The starting design is a 125-residue nanobody (VHH) that sits against a largely helical face of its target, a nucleotidyltransferase from Ignavibacteriales.

Target sequence: MKKELEYSIKKFEAACLRLTEGVNSVKDDLDKDGVIQRFEFTFELLWKTVKLYLEERGILCKSPKDCLQQAFKYGMISDEQVYLNMLNDRNRTSHLYDQSTSEEIYTNIKSNYVEAISYLLVKIKTD

Starting binder sequence: QVQLVESGGGSVQAGGSLRLSCAASGNAKDILMMGWFRQGPGKEREGVASIRIFSGLTYYTDSVKGRFTISQDNAKNTIYLQMNSLKPEDTAMYFCAGTSSFRARNLDPEDYDYWGRGTQVTVSS

Residues are numbered sequentially along each chain, not by an antibody scheme. The binder's CDR2 loop gathers around target Glu115, Leu32 of CDR1 rests on target Tyr119, and Phe102 and Arg103 of CDR3 reach target Asp79. All structures and binding effects here are computed estimates that only experiments could confirm. Each mutant is made from the working design, the best so far, and compared with it.

Q: Is Arg52→Met with Ser55→Lys favourable or unfavourable for binding?

A: Strongly unfavourable, by prediction. Binder Arg52 hydrogen-bonds to the backbone of target Ser111, and binder Ser55 to target Glu115. The mutant cannot be placed reliably on the target. Losing these polar contacts may be the cause, but the two edits cannot be separated.

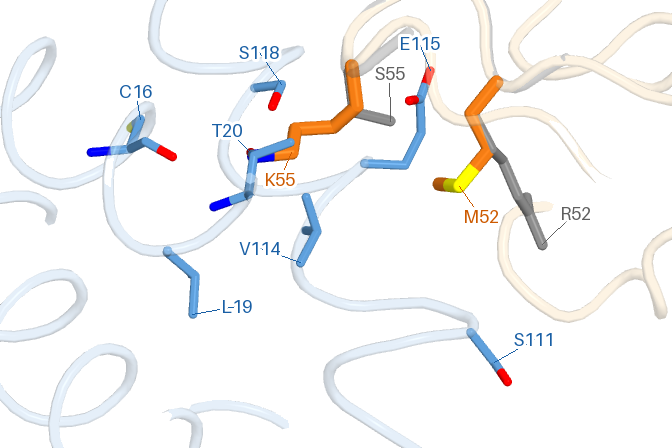
Arg52→Met and Ser55→Lys are overlaid on the earlier pose, with old side chains gray, new ones orange and target residues, including Ser111 and Glu115, blue. In every panel, a dashed line is a polar contact in that particular model; only those that persist from model to model count as bonds in the text.

Q: Does binding rise after Leu57→Thr?

A: No, it is predicted to fall. Leucine lies against target Thr20, Val23 and Val114, whereas threonine only grazes that area, and binder Ile53 loses its backbone hydrogen bond to target Glu115. This largely nonpolar patch seems to prefer the longer hydrophobic side chain.

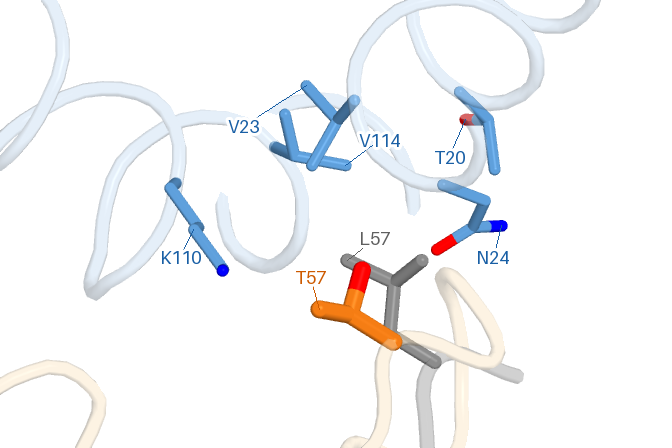
Leu57→Thr is shown with target Thr20, Val23, Asn24 and Val114.

Q: Does the Leu32→Gly mutant enhance binding?

A: No, predicted binding is about the same, so leucine stays. Glycine gives up the contact with target Tyr119, but binder Asp30 now leans on that tyrosine and hydrogen-bonds to it, which may compensate.

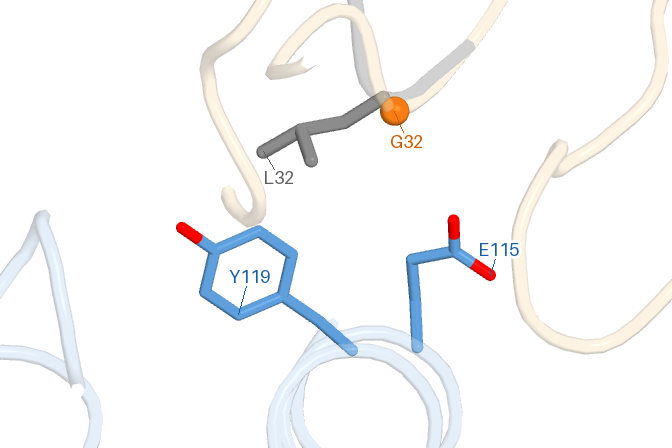
Leu32→Gly is shown with target Glu115 and Tyr119.

Q: Is Arg52→Leu predicted to strengthen or weaken binding?

A: It is predicted to weaken it greatly, and no dependable binding arrangement emerges. Arginine lies along target Glu115 and donates a hydrogen bond to the backbone of target Ser111. A leucine side chain cannot make that bond, which suggests that removing it without a replacement is costly.

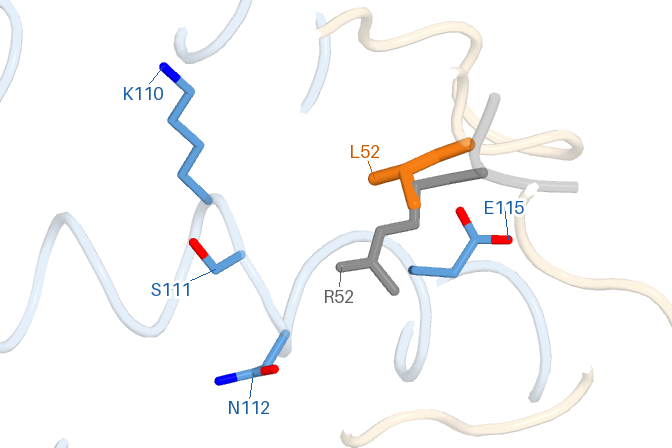
Arg52→Leu appears beside target Ser111, Asn112 and Glu115.

Q: Does Phe102→Ser make a better or a worse binder?

A: A far worse one, as modelled. The phenylalanine ring spans target Asp79, Val82, Glu115, Ala116 and Tyr119, and with serine the binder's placement becomes uncertain. A small polar side chain probably leaves this broad surface uncovered.

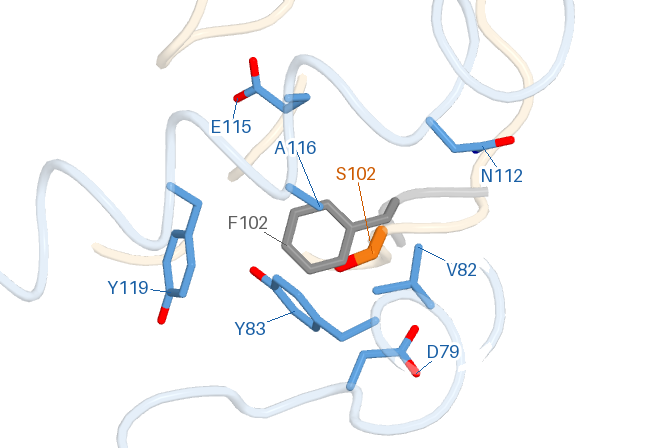
Phe102→Ser appears among target Asp79, Val82, Ala116 and Tyr119.

Q: Is Arg103→Met favourable or unfavourable for binding?

A: Unfavourable, by prediction. Arginine forms a salt bridge with Asp79 in a target loop, while uncharged methionine settles against target Val82 and Asn112. The new packing apparently does not repay the lost charge pair.

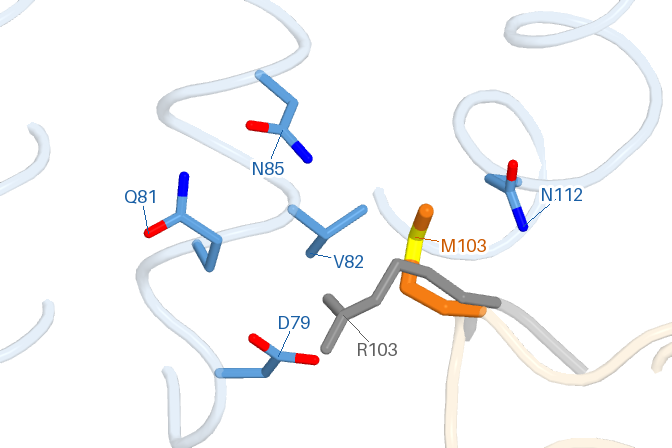
Arg103→Met is shown with target Asp79, Val82 and Asn112.

Q: Does binding rise after Leu32→Val?

A: Yes, predicted binding rises, and Val32 enters the working design. Valine keeps the contact with target Tyr119 and adds one with target Glu115, while binder Asp30 gains a hydrogen bond to the tyrosine. The shorter side chain may let Asp30 approach, as glycine does, without giving up its own packing.

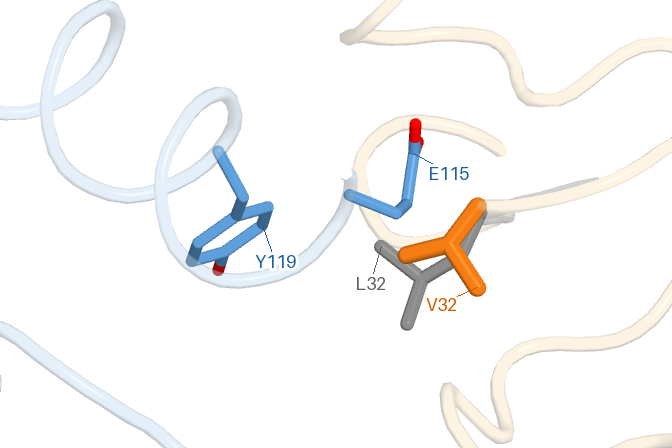
Leu32→Val appears beside target Glu115 and Tyr119.

Q: Does Asp30→Ser with Ser55→His enhance binding?

A: No, it sharply reduces predicted binding, and the mutant has no trustworthy placement. Binder Asp30 hydrogen-bonds to target Tyr119, while binder Ser55 tucks against target Val114 and bonds to target Glu115 through both backbone and side chain. Histidine may be too bulky there, though either edit could be responsible.

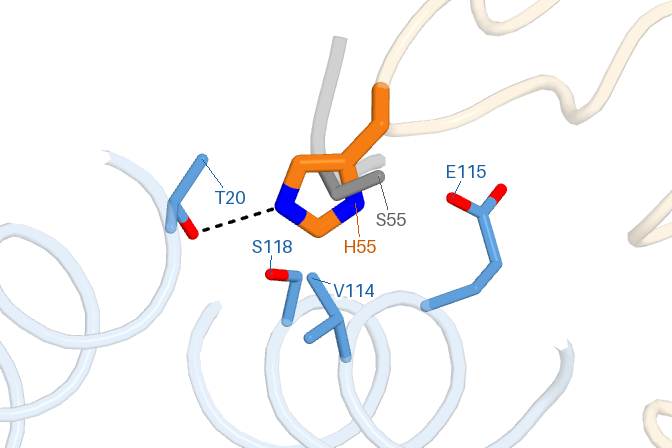
Ser55→His is shown with target Thr20, Val114, Glu115 and Ser118.

Q: Is Ser55→Arg with Leu57→Glu predicted to strengthen or weaken binding?

A: It is predicted to weaken it severely, leaving the new contacts uncertain. Arginine replaces a compact hydrogen-bond partner of target Glu115, and glutamate puts a charge where leucine covers target Val23 and Val114. Crowding and the cost of burying a charge are both plausible causes.

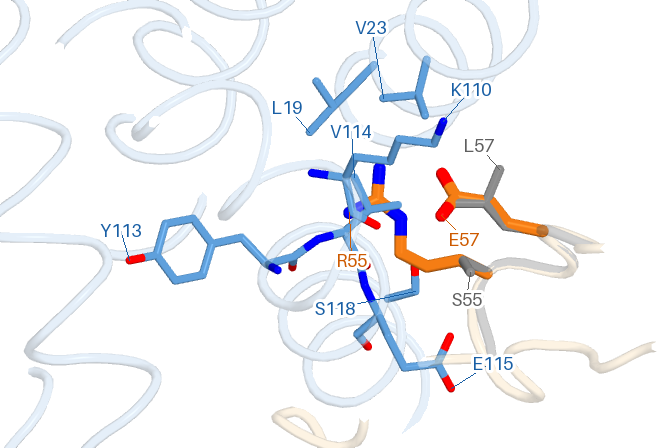
Ser55→Arg and Leu57→Glu are overlaid on the earlier pose near target Val23, Val114 and Glu115.

Q: Does Lys29→Gly with Leu107→Phe make a better or a worse binder?

A: A better one, as modelled, and both edits are carried forward. Neither original residue touches the target consistently. Afterwards Gly29 just brushes target Lys123, Phe107 still has no lasting contact, and binder Tyr59 gains packing against target Lys110. The benefit may come indirectly through loop shape, and neither edit can claim it alone.

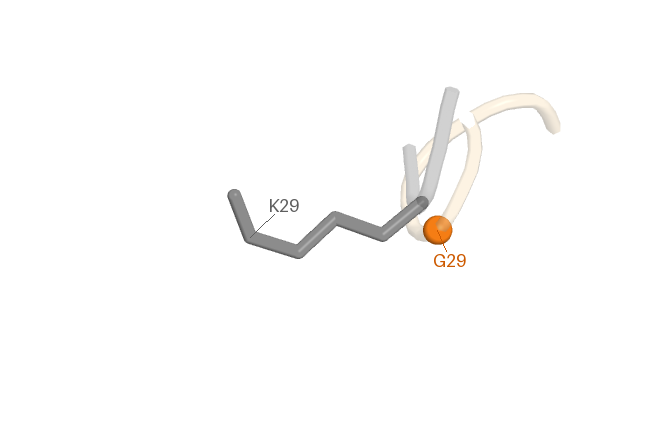
Lys29→Gly is shown with no target residue near enough to draw.

Q: Is Tyr59→Leu with Phe102→Tyr favourable or unfavourable for binding?

A: Strongly unfavourable, by prediction. Binder Tyr59 rests on target Lys110 and hydrogen-bonds to its backbone, and leucine does neither. Tyr102 keeps the same target neighbours as phenylalanine, while binder Val32 loses touch with target Tyr119. The contacts point toward position 59, but the added hydroxyl at 102 could also carry a cost.

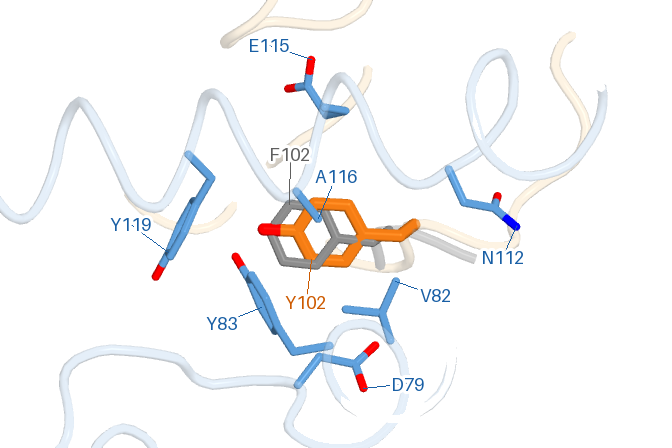
Phe102→Tyr appears among target Asp79, Val82, Ala116 and Tyr119.

Q: Does binding rise after Ile31→Val?

A: No, predicted binding stays roughly flat, and the edit is not kept. Neither side chain engages the target steadily, and extra packing between binder Asp30 and target Tyr119 brings no evident benefit.

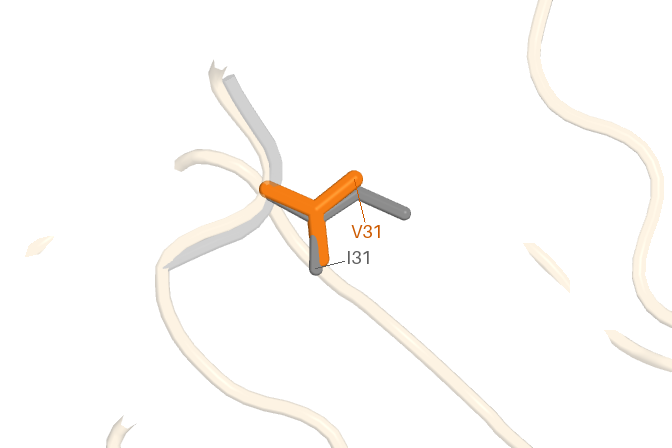
Ile31→Val is shown with no target residue within drawing range.

Q: Does the Phe54→Leu mutant enhance binding?

A: No, it reduces predicted binding. Leucine keeps the backbone hydrogen bond to target Glu115 and still meets target Ser118 and Tyr119, but falls short of target Val122. Binder Asp30 also loses its hydrogen bond to target Tyr119 and a salt bridge to target Lys123, and binder Val32 leaves target Glu115. New CDR3 contacts with target Val82 and Asn112 apparently fail to compensate, suggesting that the ring's reach matters.

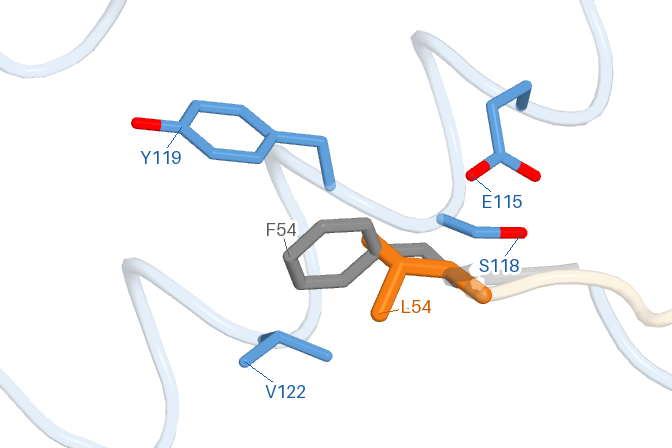
Phe54→Leu is shown with target Glu115, Ser118, Tyr119 and Val122.

Q: Is Asn106→Lys predicted to strengthen or weaken binding?

A: It is predicted to weaken it. This CDR3 position has no stable contact with the target before or after, so the contacts do not explain the loss.

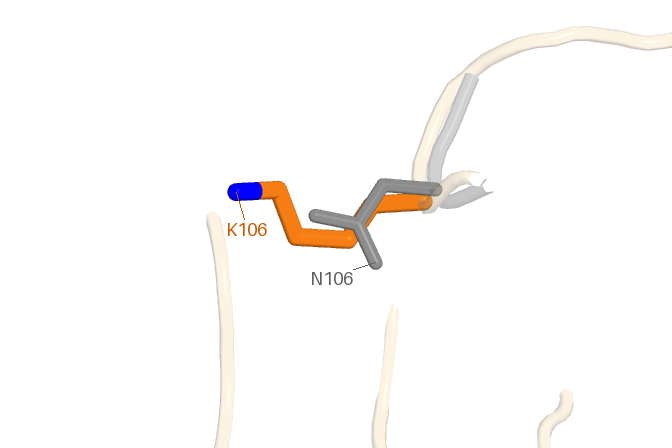
Asn106→Lys appears with no target residue close enough to show.

Q: Does Arg52→Gly with Asn106→Lys make a better or a worse binder?

A: A better one, as modelled, and both edits join the working design. Glycine gives up arginine's hydrogen bond to the backbone of target Ser111, but binder Lys106 now reaches that serine and supplies the bond. Binder Ser55 and Arg103 gain packing on target Glu115 and Val82 respectively, although binder Asp30 loses its polar links and binder Val32 its contact with the glutamate. Since Asn106→Lys alone is unfavourable, removing the arginine probably clears space, and a like charge, from the lysine's path.

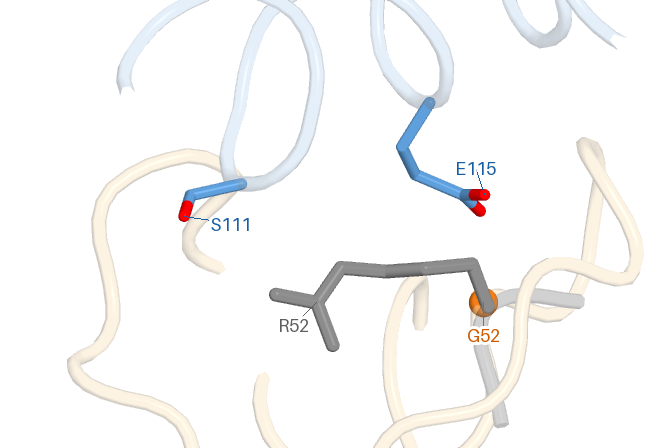
Arg52→Gly is shown with target Ser111 and Glu115.

Q: Is Val32→Leu with Tyr59→Arg favourable or unfavourable for binding?

A: Strongly unfavourable, by prediction. Leu32 still meets target Tyr119. Arg59 keeps the hydrogen bond to the backbone of target Lys110 but loses the ring's packing there, and binder Arg103 slips off target Val82. Tyrosine may offer more than a hydrogen bond, though undoing the earlier gain at position 32 could also contribute.

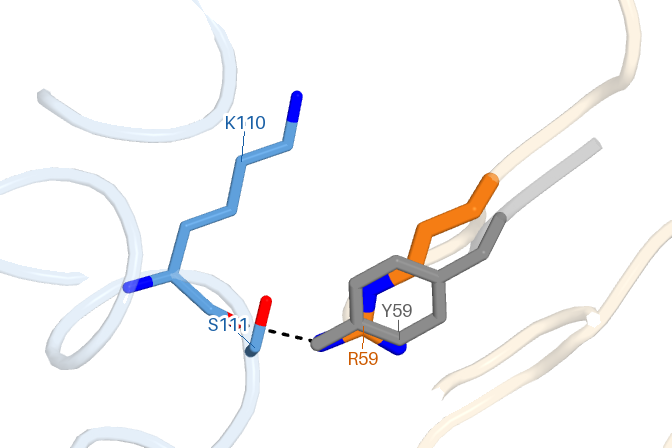
Tyr59→Arg appears beside target Lys110 and Ser111.

Q: Does binding rise after Ile31→Val, now that the working design carries Gly52 and Lys106?

A: No, predicted binding again stays about level, and Ile31 remains. Position 31 still makes no steady contact. Binder Asp30 regains its links to target Tyr119 and Lys123, a reminder that added contacts need not improve a design.

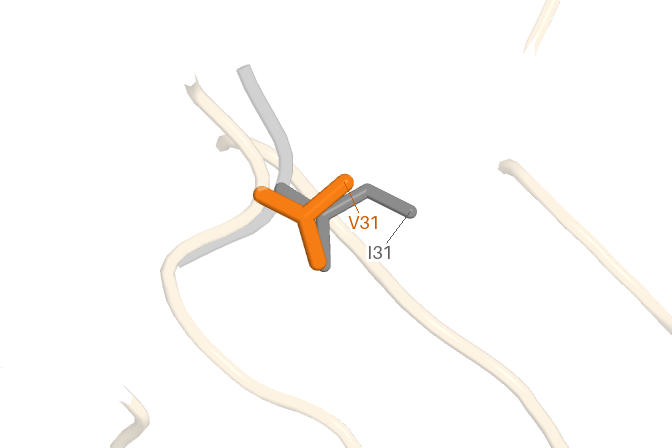
Ile31→Val is shown with no target residue near enough to include.

The best design overall carries Lys29→Gly, Leu32→Val, Arg52→Gly, Asn106→Lys and Leu107→Phe. It is predicted to bind far better than the starting design, with a confidently modelled interface.

Final binder sequence: QVQLVESGGGSVQAGGSLRLSCAASGNAGDIVMMGWFRQGPGKEREGVASIGIFSGLTYYTDSVKGRFTISQDNAKNTIYLQMNSLKPEDTAMYFCAGTSSFRARKFDPEDYDYWGRGTQVTVSS

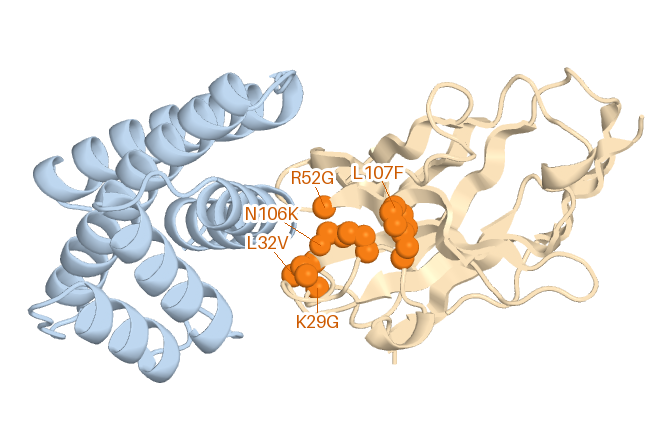
The final complex shows the target in pale blue and the binder in pale orange, with side chains that differ from the start as orange spheres.

Against this target, the predictions favour a binder that holds target Glu115 with backbone hydrogen bonds from Ile53, Phe54 and Ser55 and surrounds it with nonpolar packing. That means phenylalanine at binder positions 54 and 102, leucine at 57 over target Val23 and Val114, and a compact valine at 32 against target Tyr119. They also favour arginine at 103 for target Asp79 and a hydrogen-bond donor for the backbone of target Ser111, best supplied here by binder Lys106 paired with Gly52.

Small, polar Ser55 and aromatic Tyr59 look worth keeping in the binder, as do Gly29 and Phe107, although the evidence for each comes only from paired edits. The predictions argue against shrinking the side chains at 54, 57 or 102, removing the charge at 103, putting leucine at 52, or adding Lys106 while Arg52 remains.